# Side-chain swaps in a minibinder against Brassica Protein yippee-like

## The starting design

The starting design is a 71-residue minibinder that lays its first strand along a loop of its target, Protein yippee-like from Brassica. All structures and binding effects described here are computed, and none is measured.

Target sequence: MAQSVGPRLYSCCNCRNHVGLHDDIISKAFQGRTGRAFLFSHAMNIVVGPKEDRNLLTGLHTVADISCADCNEPLGWKYERAYESSQKYKEGKFIFEKAKIVKEEDW

Starting binder: EPRLLGAFEEFVTIDGKKYLMAVPYFRDSKGEYANVYIYTMDGEEAFAKTINIDELKELEKKYPDLSVLHN

This is the structural model for those sequences.
């Protein structure tokens, strides 16, 4: 087995499919529906659902729920649009609920 | 233009009332800064202020989970 420096991965809590990279984390200190949430700049192996407008505490956003591509486990949402200028930094970014992802390896 | 370095959201209590504090922080040509936004629990922006890096470090001391999460 070749020694390699692999990426630090987060996986779907249900099926362990790889959904995000540690290096893509913008923040581990966001609020989700089930507790803490992680904000990621990129996501992998996910399905983006229909766009929906939601009134969040930080204002009106268009979001799309995201789910695991392999098992359909709900994982979080994608910020499609933020209507408040103060929140536009989130556009194109992904929320993973902390309870829905696990570290794949000790690192 | 500005590069997003990080962000956090935290519930805070101010004069006995609960709020959501949202703090994106950035780097631009002049250095690093953060924007502090305070929202009421019904979603109204009650406060906004740009702070410098020293002020951000002081804010992070009040919320130690934030510094651990960025390591």
């Amino acid at each position: 087995m070749a020694q390699s420096v692999g990426p630090r991965l987060y996986s779907c809590c249900n099926c362990r499919n790889h959904v995000g990279l540690h290096d893509d984390i913008i923040s581990k200190a966001f609020q989700g529906r089930t507790g803490r949430a992680f904000l990621f700049s990129h996501a992998m192996n996910i399905v983006v659902g229909p766009k929906e407008d939601r009134n969040l505490l930080t204002g009106l956003h268009t979001v799309a729920d995201i789910s695991c591509a392999d098992c359909n486990e709900p994982l979080g949402w994608k910020y499609e649009r933020a209507y408040e200028s103060s929140q536009k930094y989130k556009e194109g970014k992904f929320i993973f609920e902390k309870a829905k992802i696990v570290k794949e390896e000790d690192w | 233009e500005p590069r997003l370095l990080g962000a956090f959201e935290e519930f805070v209590t101010i004069d006995g009332k609960k709020y959501l504090m949202a703090v994106p922080y950035f780097r631009d040509s002049k250095g690093e800064y953060a924007n502090v936004y305070i929202y009421t629990m019904d979603g109204e922006e009650a406060f906004a202020k740009t702070i410098n890096i020293d002020e951000l470090k002081e804010l992070e001391k009040k919320y130690p989970d934030l510094s651990v999460l960025h390591n």

Binder A7 and E9 make backbone hydrogen bonds with target S27 and A29, respectively. Binder L4, A7 and P24 gather around target Y89, in a helix, while binder F11, L20 and M41 meet target L57, in another loop. Each variant is compared with the template, the best design up to that point.

## The first strand and the L57 patch

E9->N alters a binder residue that pairs backbone to backbone with target A29 and rests against F30. The modelled interface deteriorates, and no reliable pose emerges. Asparagine is shorter and less suited to strands, which may unsettle the pairing.

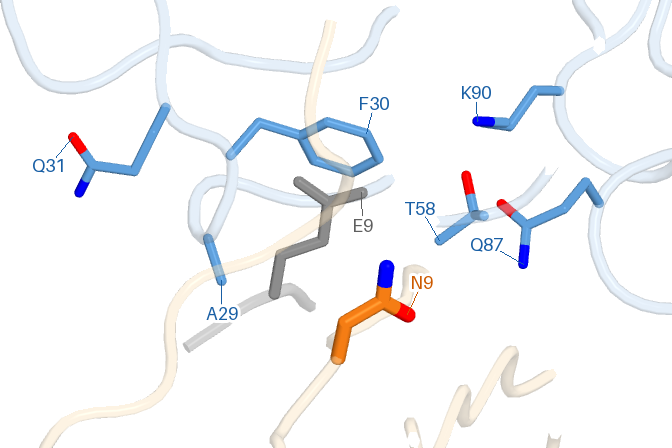
E9->N near target A29 and F30, with the old side chain gray, the new one orange and target residues blue. Here and below, any dashes link polar atoms that lie close in one sampled model; the text follows the consensus of the predictions, so the two can differ.

E10->L replaces the glutamate that forms a salt bridge with target R36. The variant is predicted to bind worse and cannot be placed with confidence. This template may depend on the charge pair, or leucine may have an unsuitable shape.

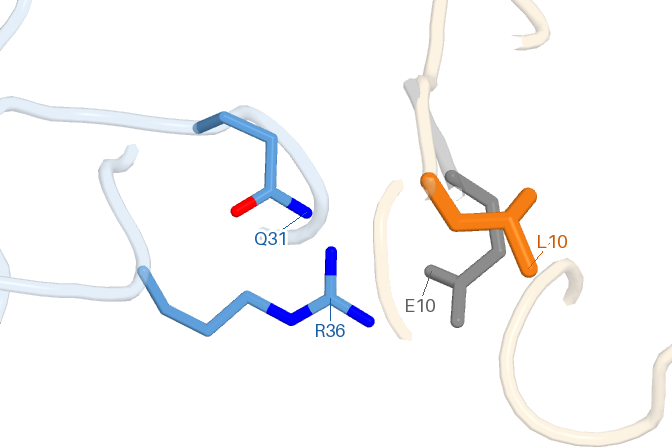
E10->L, overlaid on the template's pose, beside target Q31 and R36.

F11->M exchanges a ring lying against target Q31 and L57 for a flexible chain. By the model, binding is less likely. The pose is uncertain, but methionine plausibly offers a less defined packing surface.

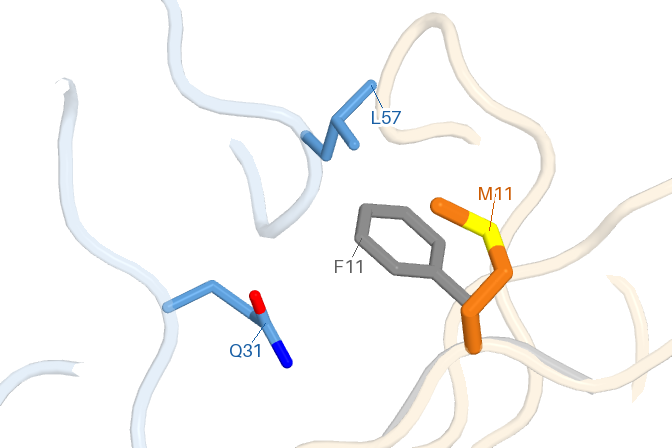
F11->M, overlaid on the template's pose, with target Q31 and L57.

L4->Y puts an aromatic ring where leucine contacts target I26 and Y89. Predicted binding is worse, with no dependable arrangement of the two chains. Tyrosine may be too bulky for this spot.

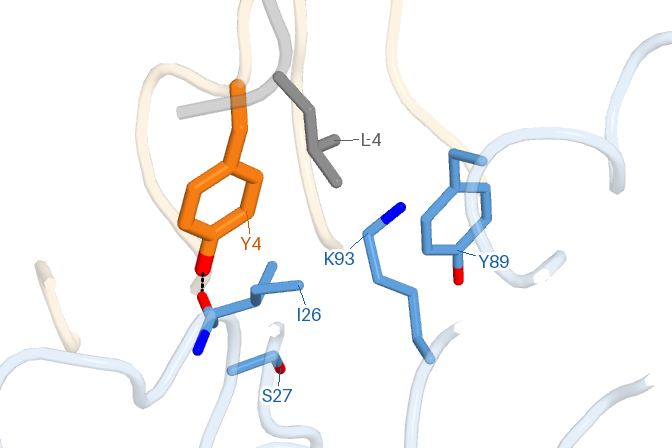
L4->Y among target I26, S27, Y89 and K93.

G43->L adds a side chain to a binder loop that only grazes target L57. The modelled interface deteriorates and has no settled geometry. The loop may need a backbone conformation that glycine adopts more easily than leucine.

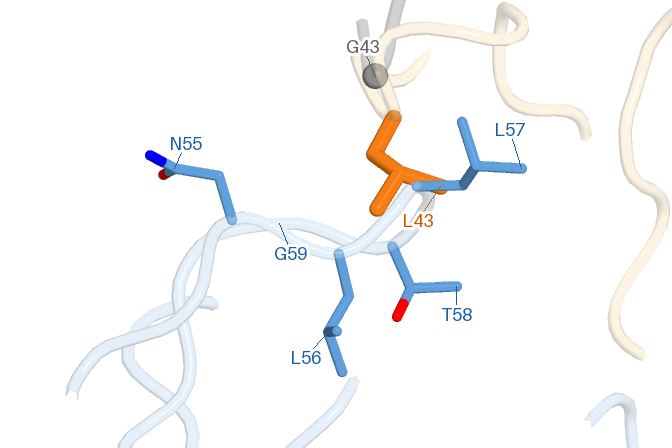
G43->L, overlaid on the template's pose, near target L56, L57 and T58.

E9->P returns to the position paired with target A29. This variant is less likely to bind, by the model, and its placement is unresolved. Proline lacks an amide hydrogen and distorts strands, so it probably disrupts the backbone pairing.

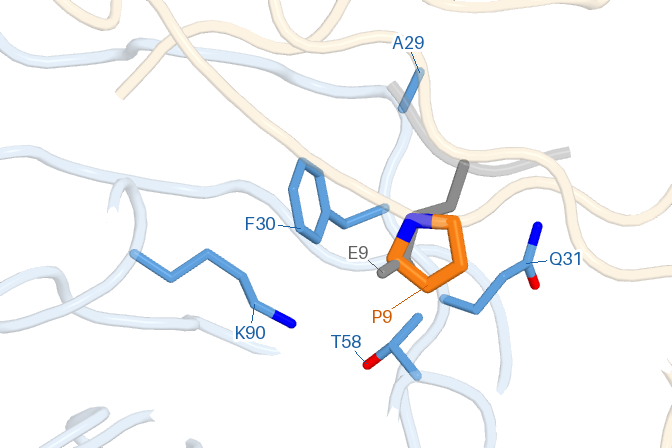
E9->P, overlaid on the template's pose, beside target A29, F30 and Q31.

E9->Y tries a large ring at the same contact with target A29 and F30. It is predicted to bind worse, again without a trustworthy pose. Tyrosine suits strands, so crowding or loss of the negative charge is a likelier cause than backbone preference.

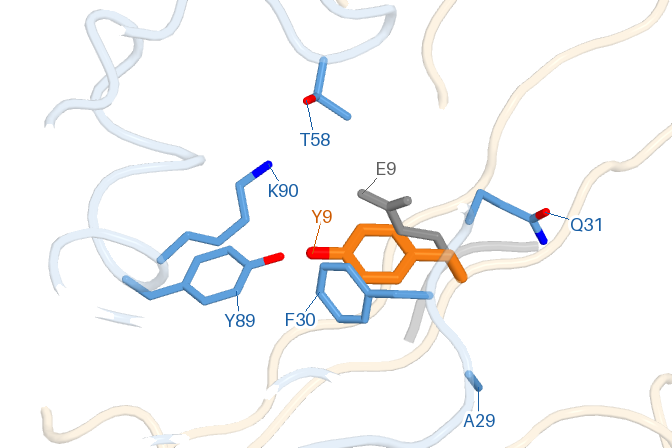
E9->Y, overlaid on the template's pose, near target F30, Y89 and K90.

## The second strand and the target helix

A22->D introduces an acid where alanine only brushes target T58 and Q87. The modelled interface improves greatly, and this variant becomes the template. D22 hydrogen-bonds to target Q87 and Y89, forms a salt bridge with K90, and lies against T58 and Y89. Elsewhere, binder E9 gains a backbone pairing with target Q31, and binder E10 a contact with target A29. Aspartate appears to satisfy polar groups that alanine cannot, which may also seat the first strand better.

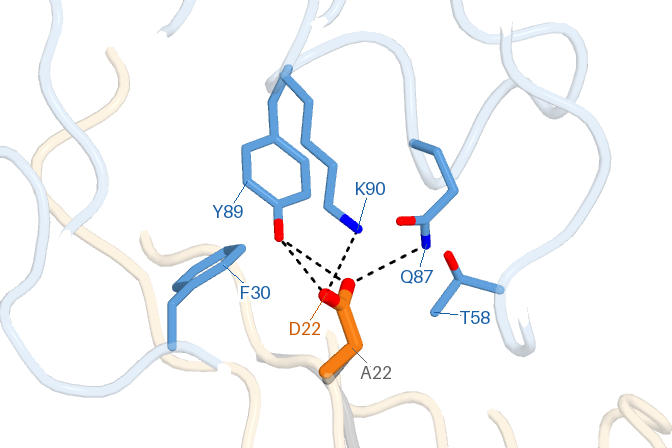
A22->D among target T58, Q87, Y89 and K90.

## The first strand along target S27 to Q31

F11->S removes the ring that covers target Q31 and L57. The variant is predicted to bind far worse. S11 hydrogen-bonds to Q31 but does not reach L57, and binder E10 loses a hydrogen bond to target Q31. A small polar group seems a poor substitute for hydrophobic bulk here.

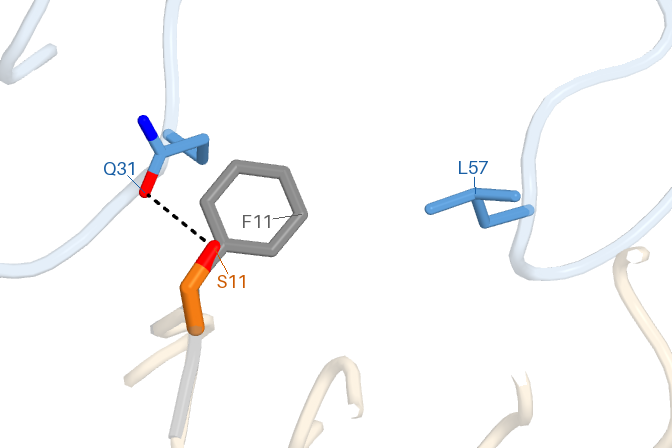
F11->S beside target Q31 and L57.

A7->T enlarges a residue that sits against target F30 and Y89 and makes a backbone hydrogen bond to S27. By the model, binding becomes much less likely, and no clear pose results. The branched side chain probably does not fit where alanine's methyl group meets the two rings.

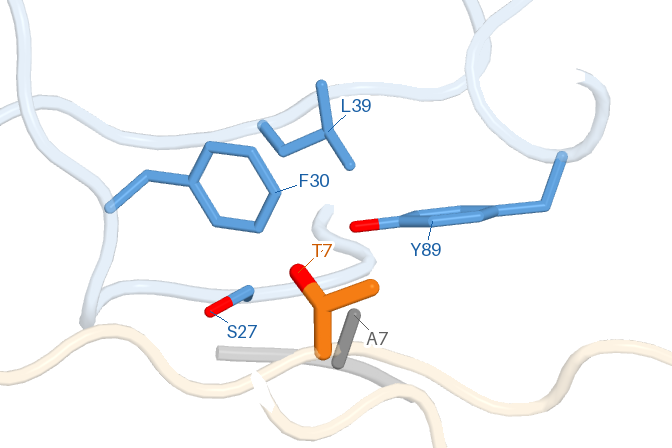
A7->T, overlaid on the template's pose, with target S27, F30 and Y89.

E10->I replaces a glutamate that now touches target A29, hydrogen-bonds to Q31 and pairs with R36. Predicted binding is better, and the swap is carried forward. I10 keeps only the A29 contact, while binder L69 comes to rest on target K28. Isoleucine's strong preference for strands may outweigh the lost polar bonds. Because leucine was tried on a different template, the contrast could reflect either side-chain shape or the presence of D22.

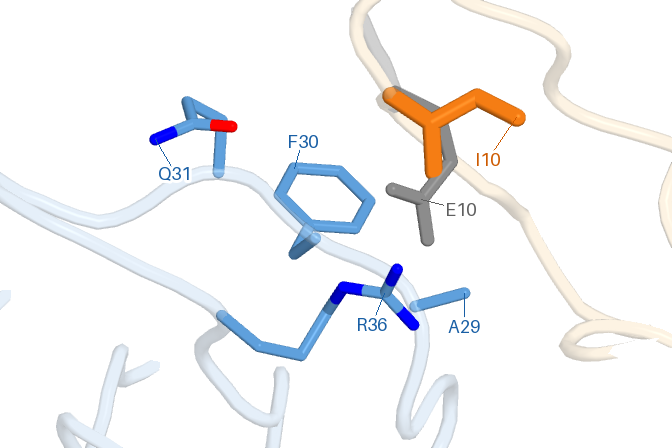
E10->I near target A29, Q31 and R36.

A7->Y places a ring at the alanine that bonds to target S27 and nestles against F30 and Y89. The modelled interface deteriorates sharply, leaving the binder's position undetermined. As with threonine, lack of room is the likely cause.

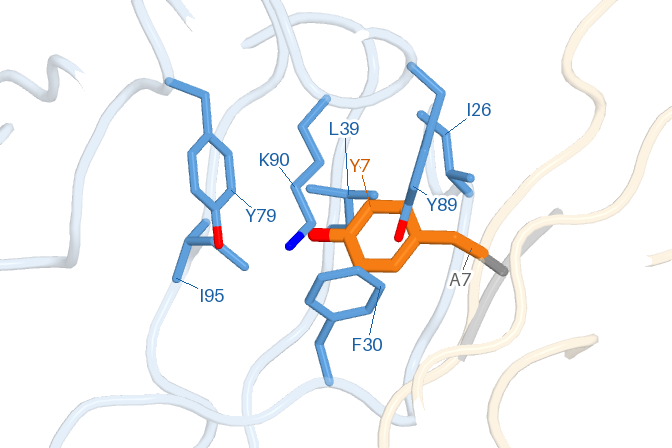
A7->Y, overlaid on the template's pose, among target F30, L39, Y79 and Y89.

F8->A trims away a ring that leans on target A29. The variant is more likely to bind, by the model, and becomes the template. A8 makes only glancing contact with target S27, A29, F30 and Y89. Binder F11 loses its contact with target L57, as does binder L69 with target K28. These contacts do not explain the gain.

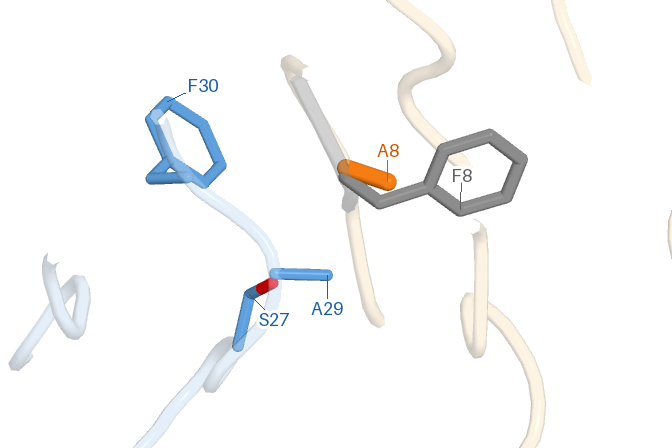
F8->A alongside target S27, A29 and F30.

## Around target Y89 and Q31

D22->S removes the charge from a residue that hydrogen-bonds to target Q87 and Y89 and pairs with K90. Predicted binding is about the same, so the template keeps D22. S22 retains the Q87 bond, while binder Y39 gains a hydrogen bond to target S86 and binder N71 a contact with target S27. The salt bridge thus appears dispensable, perhaps because the Q87 bond matters more or the new contacts compensate.

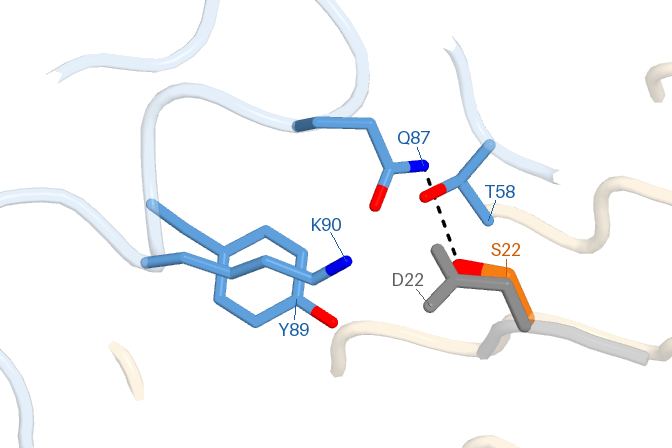
D22->S with target T58, Q87, Y89 and K90.

L4->A shortens the side chain that spans target I26 and Y89. The modelled interface deteriorates. A4 scarcely reaches Y89, and binder D22 loses its salt bridge with target K90. Taken with the tyrosine variant, this suggests a site sized for a medium hydrophobic residue.

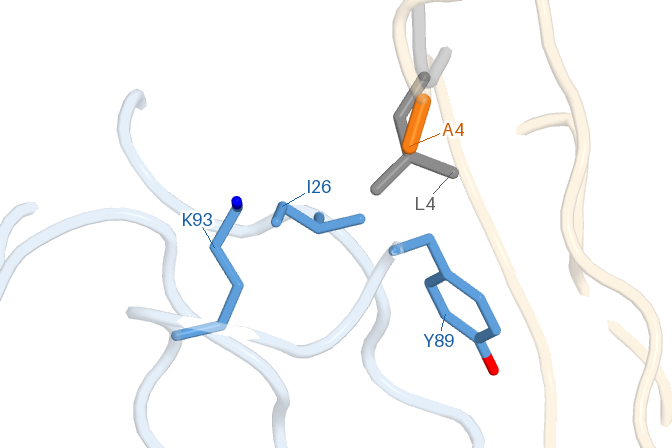
L4->A near target I26, Y89 and K93.

F11->L changes a ring that, in this template, rests only on target Q31. The variant is about as likely to bind, by the model, and F11 stays. Leucine keeps the Q31 contact, so aromaticity seems unnecessary here. Methionine and serine were tried while F11 also reached target L57, which limits the comparison.

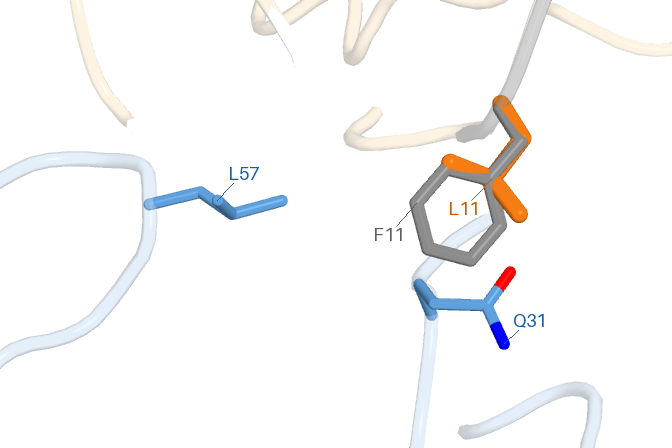
F11->L beside target Q31 and L57.

F26->M replaces a ring on the binder's second strand that touches target Y89. Predicted binding is essentially unchanged, and the swap is not adopted. M26 makes no persistent contact with the target, suggesting that the ring's contact contributes little.

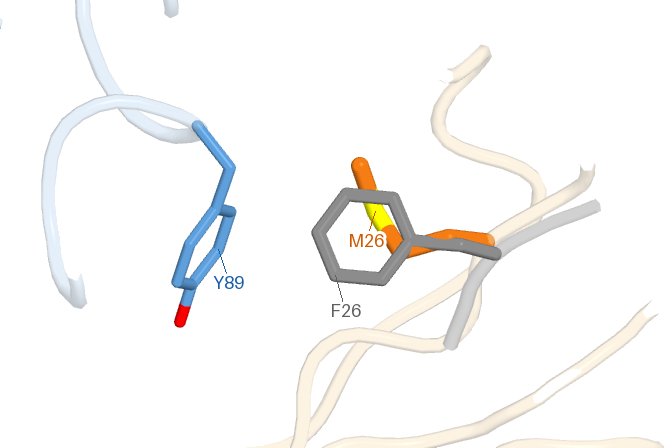
F26->M near target Y89.

## The whole interface

The best design carries A22->D + E10->I + F8->A. It is predicted to bind far better than the starting design, and its interface is modelled with confidence.

Final binder: EPRLLGAAEIFVTIDGKKYLMDVPYFRDSKGEYANVYIYTMDGEEAFAKTINIDELKELEKKYPDLSVLHN

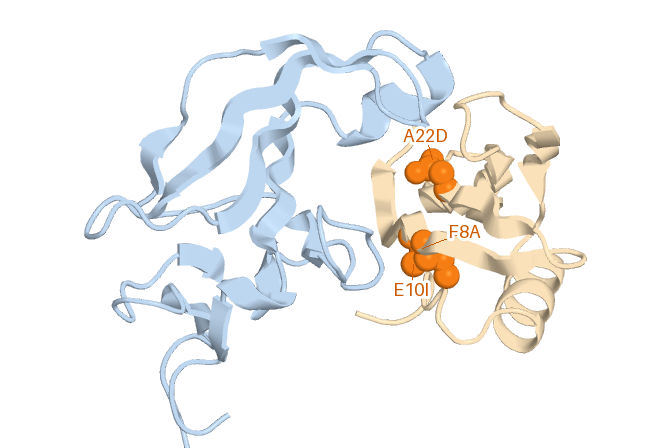
The final complex, with the target pale blue, the binder pale orange and side chains that differ from the start as orange spheres.

The predictions favor a binder whose first strand hydrogen-bonds along target S27, A29 and Q31. On that strand they prefer leucine at position 4, against target I26 and Y89, and alanine at position 7, against target F30 and Y89. Glutamate is preferred at position 9, where it also forms a salt bridge with target K90 in the final design. Alanine at position 8 and isoleucine at position 10 are favored with D22 present, and position 11 suits a sizeable hydrophobic residue, either phenylalanine or, in the final template, leucine.

The largest predicted gain comes from a short polar side chain at binder position 22 that hydrogen-bonds to target Q87, with aspartate and serine faring similarly. Binder L20, Y39 and M41 cover target L57, although no variant tests them. The model disfavors larger residues at position 7, alanine or tyrosine at 4, asparagine, proline or tyrosine at 9, serine or methionine at 11 and, on the starting design, leucine at 10 or in place of the loop glycine at 43.